# Nanobody design against a DUF3486 family protein

Target, a DUF3486 family protein or one domain of it: MVTLIQRRWKIAKLFIGGQMARPSNIDKLPEDVRAELHSELSRTNFTGYEWLSLWLADKGYSVSKSAIQRYAVANKNEILGLQQESRFHQAQLRLNALGVAATISPGKDLGSLKNDADALLKWALFGY

Starting nanobody, numbered sequentially along the chain: EVQLVESGGGLVQAGGSLRLSCVASGITISSRTMAWYRQPPGNERDWVATITPKKPLYADSVKGRFTVSRDNAKNTLYLQMNSLEPEDTATYYCWDREDNIWGQGTLVTVSS

Predicted structure:
Amino acid sequence: MVTLIQRRWKIAKLFIGGQMARPSNIDKLPEDVRAELHSELSRTNFTGYEWLSLWLADKGYSVSKSAIQRYAVANKNEILGLQQESRFHQAQLRLNALGVAATISPGKDLGSLKNDADALLKWALFGY
Amino acid sequence: EVQLVESGGGLVQAGGSLRLSCVASGITISSRTMAWYRQPPGNERDWVATITPKKPLYADSVKGRFTVSRDNAKNTLYLQMNSLEPEDTATYYCWDREDNIWGQGTLVTVSS
Repeated sequence: MVTLIQRRWKIAKLFIGGQMARPSNIDKLPEDVRAELHSELSRTNFTGYEWLSLWLADKGYSVSKSAIQRYAVANKNEILGLQQESRFHQAQLRLNALGVAATISPGKDLGSLKNDADALLKWALFGY
Repeated sequence: EVQLVESGGGLVQAGGSLRLSCVASGITISSRTMAWYRQPPGNERDWVATITPKKPLYADSVKGRFTVSRDNAKNTLYLQMNSLEPEDTATYYCWDREDNIWGQGTLVTVSS
């Protein structure tokens, strides 16, 4: 009795999960890819699951938009907490970069200093 | 200051076409991942199309009807919308993924 129920559950899961590509699991994603997924979800206020599915497919990971949505709902507080902390940290980095920009170019207007600070921060984070 | 300004929205008959523009300032868009989203009245914002450095990508609901492109000389992102349906009625937003900047939106109304 239990074996037949487990077989039906397994067959249904395999049929759903194996239809078009390798079985997919967000827990199998590399940590850097999963962290980027969390950032994307936070930036778009938990929208764009179809885009994210295509984005992961381009990286070689088969994850349906439905799987991303279920993962996002199940992990929403964690994703928002990590992005909230990152936002506060990024704000602090921007203010530090603005201070450096103002030291380099005293007398520039605030708008110009913000652009300089963004360039400094992009260089510090990404090297370009 | 980074800004995205959408334009080109309006009232159009079903089956018609519109081209939306998104003019960027404070950034150069030429190698960025950028996107169009739309928000139908009373609904959440939803993905329409993305242009990456490699290729454009489309939601299934617009594939074959909409084309995203950019003009690097004008620093402008475009969305060509053909064969419009009443279900395409929404406010359309331009999004810069790298800096997480949204435009103010342009309203598209498709009447039957």

All structures and effects described here come from computation, and none has been confirmed by experiment.

## 1. Arg97Gly

Arg97Gly makes predicted affinity fall sharply. In the starting binder, this CDR3 arginine forms salt bridges with target Glu36 and Glu40, packs against Glu40 and makes a backbone hydrogen bond to target Arg43. With glycine, the binder cannot be placed reliably, which suggests that the long, positive side chain anchors the loop.

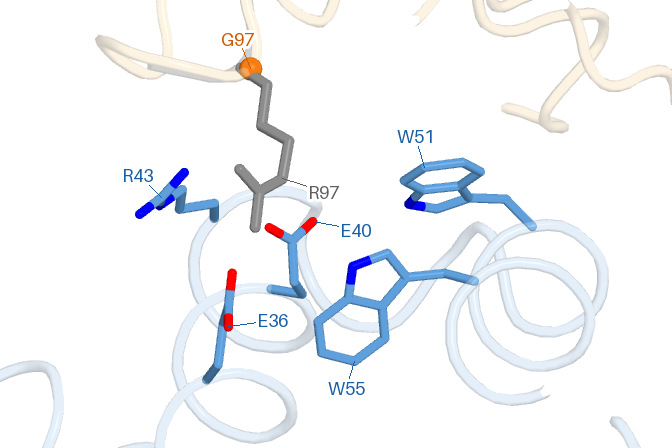
Arg97Gly overlaid on the earlier pose near target Glu36, Glu40 and Arg43, with the old side chain gray, the new residue orange and the target blue. The close-ups each come from a single predicted structure, whose polar contacts are dashed; the description keeps to bonds found in a majority of the models.

## 2. Arg97Lys

With Arg97Lys, predicted affinity rises, and this variant becomes the incumbent. Lysine keeps the salt bridges and backbone bond while avoiding arginine's close approach to the like-charged target Arg43, a plausible source of the gain. Binder Tyr37 now touches target Thr44, binder Trp95 reaches target Glu40, and binder Trp102 hydrogen-bonds to the Arg43 backbone. Binder Thr33, Thr52 and Leu57 stop packing on target Trp51.

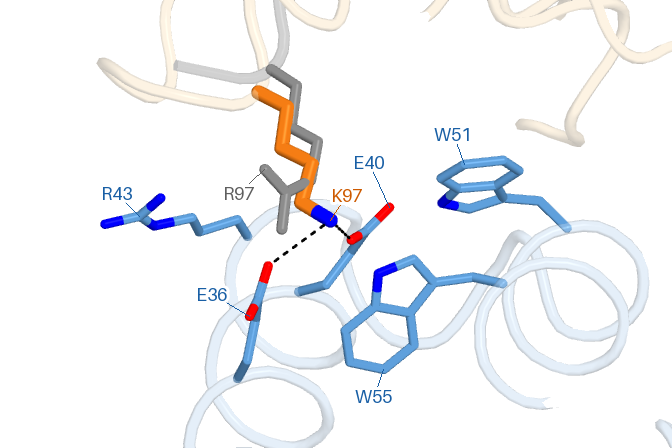
Arg97Lys with target Glu36, Glu40 and Arg43.

## 3. Trp95Tyr

Predicted affinity falls with Trp95Tyr. The CDR3 tryptophan lies across target Glu40, Arg43 and Thr44, whereas tyrosine only grazes the first two. Binder Lys97 and Trp102 also lose their hydrogen bonds to Arg43, though Leu57 and Lys97 gain contact with target Trp51. The smaller ring probably covers this helix too poorly.

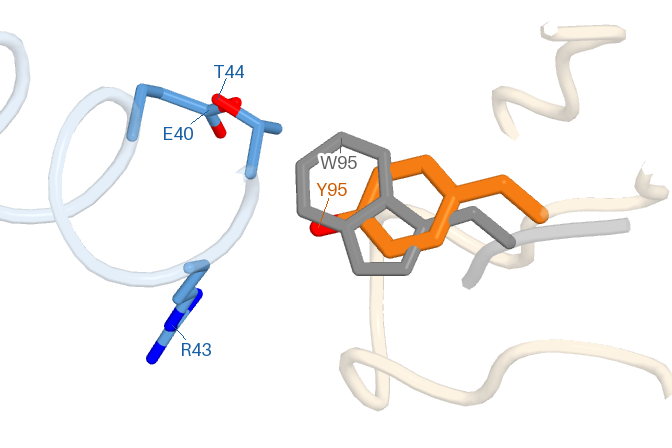
Trp95Tyr with target Glu40, Arg43 and Thr44.

## 4. Lys97Trp

Lys97Trp brings a large fall in predicted affinity and leaves the binding position uncertain. A bulky, neutral ring cannot replace lysine's salt bridges to target Glu36 and Glu40. Since glycine also fares badly, missing charge is a likelier explanation than size alone.

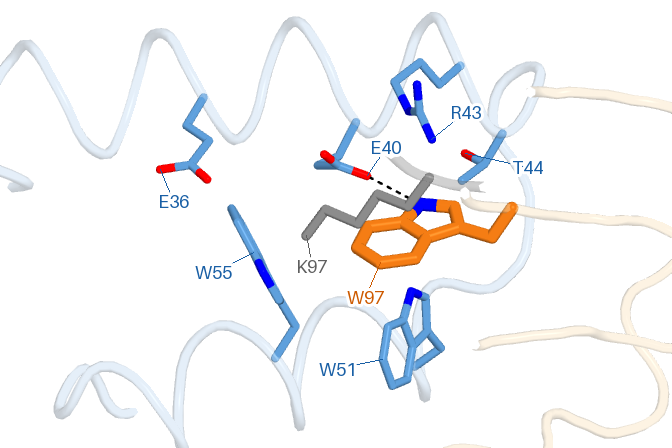
Lys97Trp near target Glu36, Glu40, Arg43 and Trp51.

## 5. Ser31Asn + Lys97Tyr + Glu98Asp + Asn100Asp

Under Ser31Asn + Lys97Tyr + Glu98Asp + Asn100Asp, predicted affinity falls steeply, and no dependable pose emerges. In the incumbent, Ser31 in CDR1 has no lasting contact, while in CDR3 Glu98 brushes target Arg43 and Asn100 packs against it. Losing the charge at binder position 97 fits the earlier results, but the swaps cannot be judged separately.

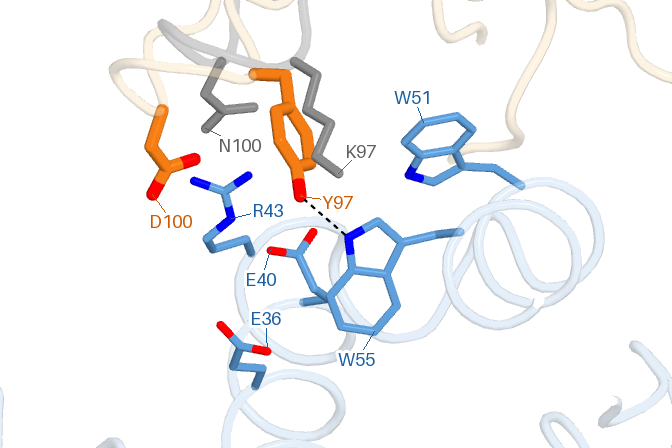
Lys97Tyr and Asn100Asp near target Glu36, Glu40 and Arg43.

## 6. Thr52Ser + Leu57Phe + Tyr58Asn + Lys97Arg

Thr52Ser + Leu57Phe + Tyr58Asn + Lys97Arg leaves predicted affinity about level, so the incumbent stays. In CDR2, Phe57 covers target Trp51 as well as Leu54, Ser52 loses a faint touch on Trp51, and Asn58 remains peripheral. Arg97 keeps lysine's contacts. Binder Lys55 gains a salt bridge to target Asp58, while binder Trp102 loses its hydrogen bond. Gains and losses may be cancelling.

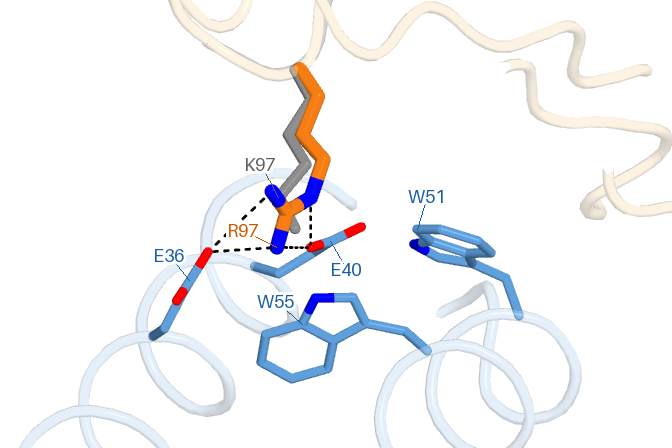
Lys97Arg near target Glu36 and Glu40, with the old binder overlaid on the new pose.

## 7. Tyr58His

Tyr58His causes predicted affinity to fall. This CDR2 tyrosine only skims target Glu50 and Leu54, and histidine skims Glu50 alone. Binder Leu57 moves from target Leu54 to Trp51, while binder Tyr37 and Trp95 lose their packing on target Thr44 and Arg43, respectively. The cost seems indirect, arising from how the neighbours settle.

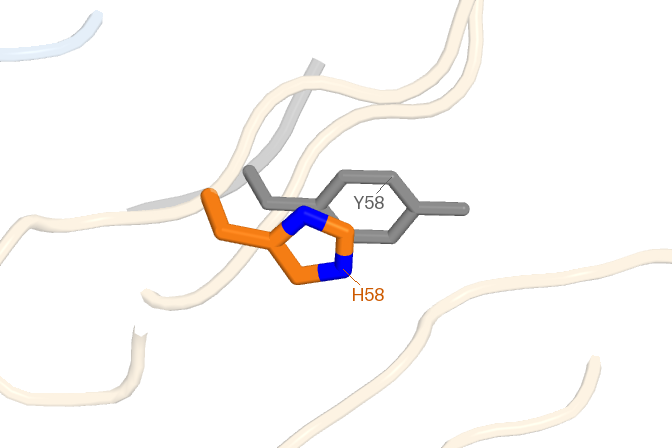
Tyr58His, with no target residue near enough to draw.

## 8. Ala59Pro

A sharp fall in predicted affinity follows Ala59Pro. Both residues make only glancing contact with target Glu50 from this CDR2 position, and binder Thr52 and Leu57 even gain packing on target Trp51. The contacts do not explain the loss. Proline may strain the backbone beside binder Asp60, which makes a backbone hydrogen bond to Glu50.

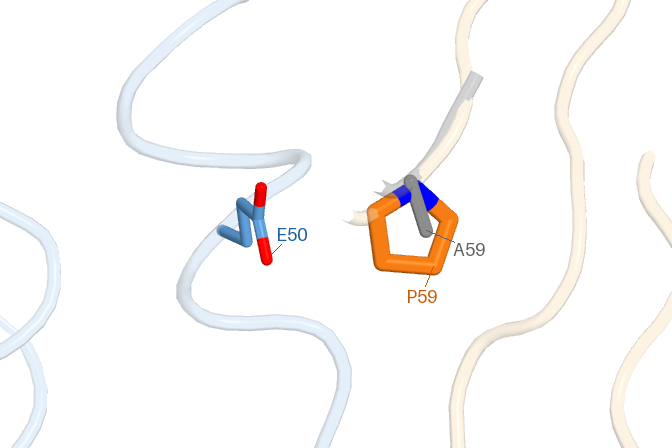
Ala59Pro beside target Glu50.

## 9. Ala59Val

Ala59Val also makes predicted affinity fall a long way. Valine packs more fully on target Glu50, binder Asp46 hydrogen-bonds to the backbone of target Gly48, and binder Thr52 and Leu57 reach target Trp51. Only binder Trp102's hydrogen bond is lost, so the contacts again explain little. Together with proline, this suggests that the position has little room beyond alanine.

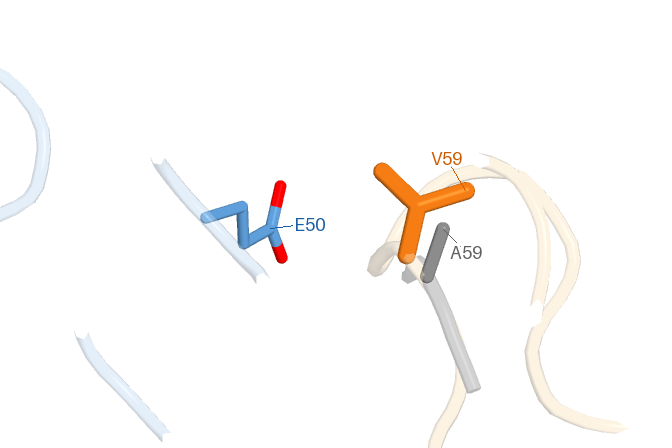
Ala59Val beside target Glu50.

## 10. Leu57Tyr

Predicted affinity rises with Leu57Tyr, making it the new incumbent. Where the CDR2 leucine packs only on target Leu54, tyrosine spans target Trp51, Leu54 and Asp58 and hydrogen-bonds to Asp58. A ring with a polar tip appears well matched to a hydrophobic helix face that ends in an acid. The gain comes despite the loss of binder Trp102's hydrogen bond.

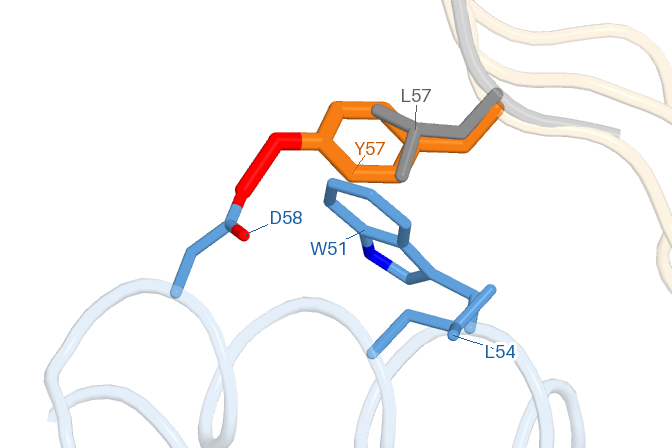
Leu57Tyr with target Trp51, Leu54 and Asp58.

## 11. Pro56Ile

Pro56Ile makes no appreciable difference to predicted affinity and is not kept. Neither side chain at this CDR2 position holds a contact with the target, and the loop appears not to depend on proline's rigidity.

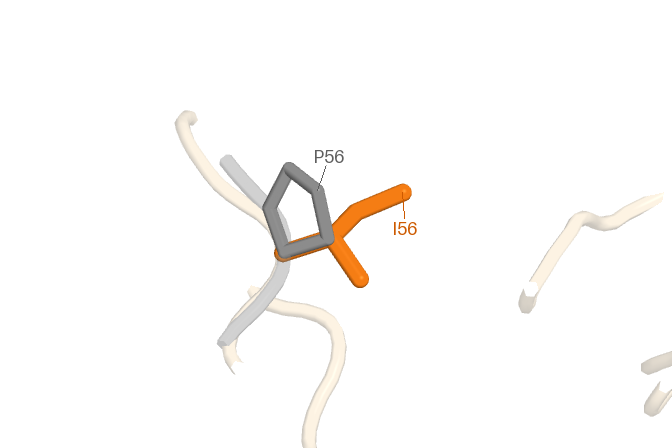
Pro56Ile, with no target residue in drawing range.

## 12. Lys97Phe

With Lys97Phe, predicted affinity falls heavily. The pose shifts as phenylalanine, unable to pair with the target's glutamates, settles on target Thr44, Thr47, Gly48 and Trp51 and makes a backbone hydrogen bond to Asn45. Binder Tyr57 gives up packing on target Asp58 and reaches Trp55, and binder Asp60 loses its bond to target Glu50. Extra packing on Trp51 by binder Thr33 and Thr52 apparently cannot make up for the charged anchor.

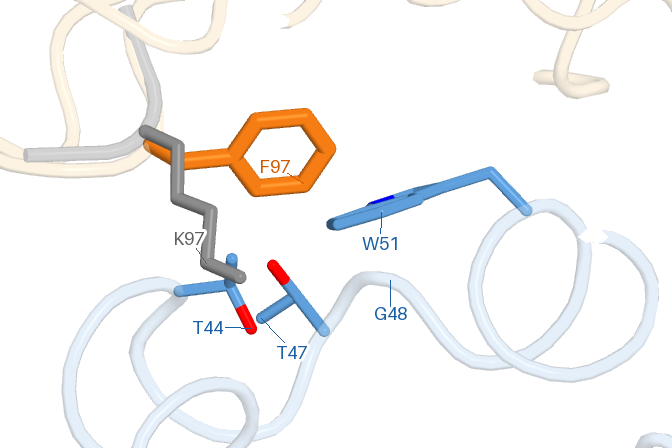
Lys97Phe with target Thr44, Thr47, Gly48 and Trp51, the old binder overlaid on the new pose.

## 13. Gly26Ser + Arg32His + Thr33Pro + Pro56Ile

Gly26Ser + Arg32His + Thr33Pro + Pro56Ile produces a rise in predicted affinity, and all four swaps enter the incumbent. None of these CDR1 and CDR2 positions touches the target consistently, before or after. Binder Lys97 even loses its salt bridge to target Glu36 and its packing on Glu40, though the Glu40 salt bridge survives. The contacts therefore do not account for the gain. Pro56Ile is neutral alone, so CDR1 shape may matter, but no single swap can be credited.

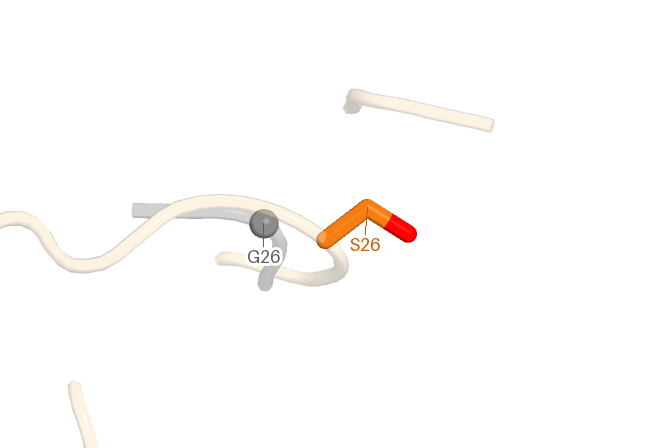
Gly26Ser, with no target residue close enough to show.

## 14. Lys55Arg

Predicted affinity holds steady with Lys55Arg, and the incumbent keeps lysine. Either residue forms a salt bridge from CDR2 to target Asp58, suggesting that both positive groups serve equally well here.

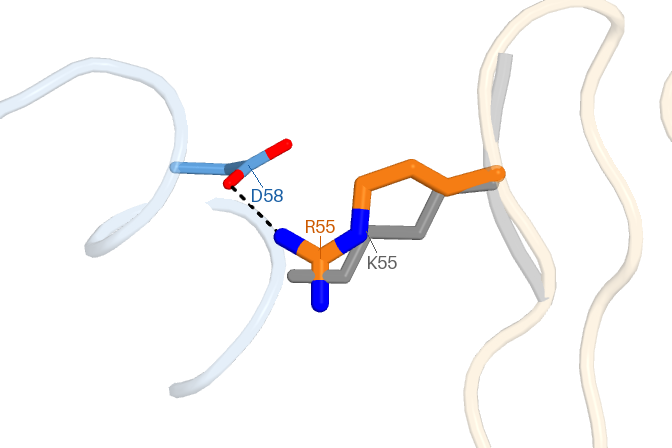
Lys55Arg with target Asp58.

## 15. Thr50Val

On Thr50Val, predicted affinity falls. Both of these similarly shaped CDR2 residues pack on target Trp51. Binder Arg45, Asp46 and Trp47 gain hydrogen bonds to target Thr47, Gly48 and Glu50, respectively, while binder Tyr37 loses contact with Gly48. These changes offer no clear cause, though threonine's hydroxyl may help maintain the local structure.

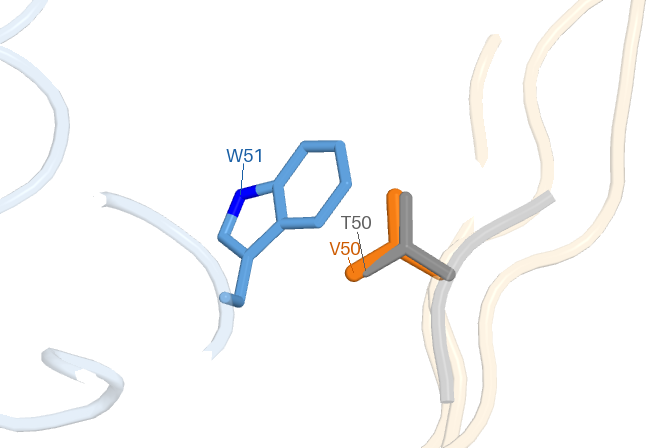
Thr50Val against target Trp51.

## 16. Tyr57Asp

Tyr57Asp leads to a large fall in predicted affinity, with no reliable placement of the binder. Aspartate lacks the ring that covers target Trp51 and Leu54, and it would probably repel target Asp58, which tyrosine hydrogen-bonds.

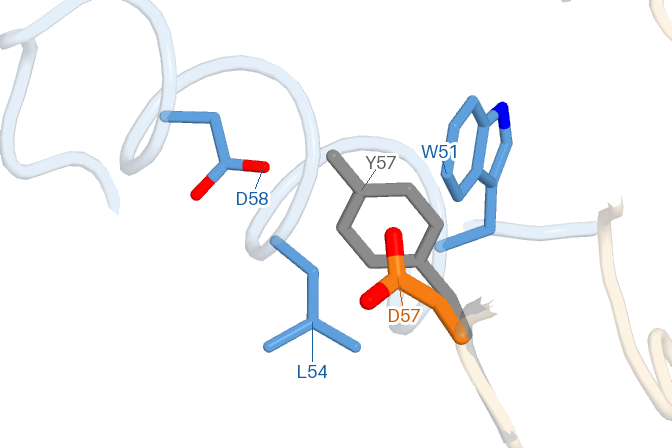
Tyr57Asp overlaid on the earlier pose near target Trp51, Leu54 and Asp58.

## 17. Tyr57Glu

Predicted affinity falls far with Tyr57Glu too, and the pose is again unresolved. The longer acid does not stand in for tyrosine's packing and hydrogen bond. A negative charge seems unsuited to the patch formed by target Trp51, Leu54 and Asp58.

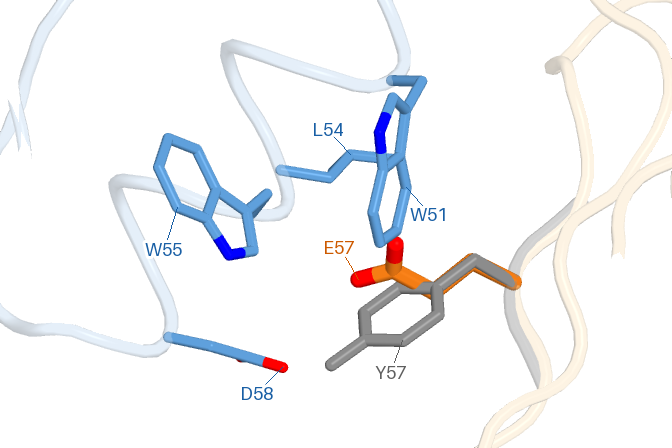
Tyr57Glu overlaid on the earlier pose near target Trp51, Leu54, Trp55 and Asp58.

## What this target wants

The best design is variant 13, carrying Gly26Ser + Arg32His + Thr33Pro + Pro56Ile + Leu57Tyr + Arg97Lys. Its predicted affinity is far above that of the start, and its interface is modelled with confidence.

Final sequence: EVQLVESGGGLVQAGGSLRLSCVASSITISSHPMAWYRQPPGNERDWVATITPKKIYYADSVKGRFTVSRDNAKNTLYLQMNSLEPEDTATYYCWDKEDNIWGQGTLVTVSS

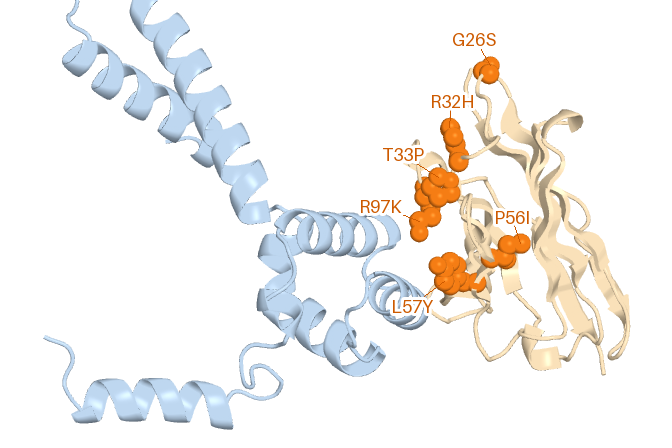
The whole final complex, with the target pale blue, the binder pale orange and side chains that differ from the start as orange spheres.

At the target helix bearing Glu40, Arg43 and Thr44, the predictions favor a long, positive side chain at binder position 97, with lysine ahead of arginine in the direct comparison. They also favor tryptophan's broad ring at position 95. Binder Tyr37, Asn100 and Trp102 supply the surrounding packing.

At the helix bearing target Glu50, Trp51, Leu54 and Asp58, they favor tyrosine at binder position 57, which combines hydrophobic cover with a hydrogen bond, and accept lysine or arginine at 55. Binder Trp47 and Thr50 pack on this face, and Asp60 makes a backbone bond to Glu50 despite their like charges.

The predictions argue against glycine or aromatics at binder position 97, acids at 57, and proline or valine in place of Ala59. Tyr58His, Thr50Val and Trp95Tyr carry smaller costs. Extra contacts alone are a poor guide, since several variants gain packing on target Trp51 while predicted affinity falls.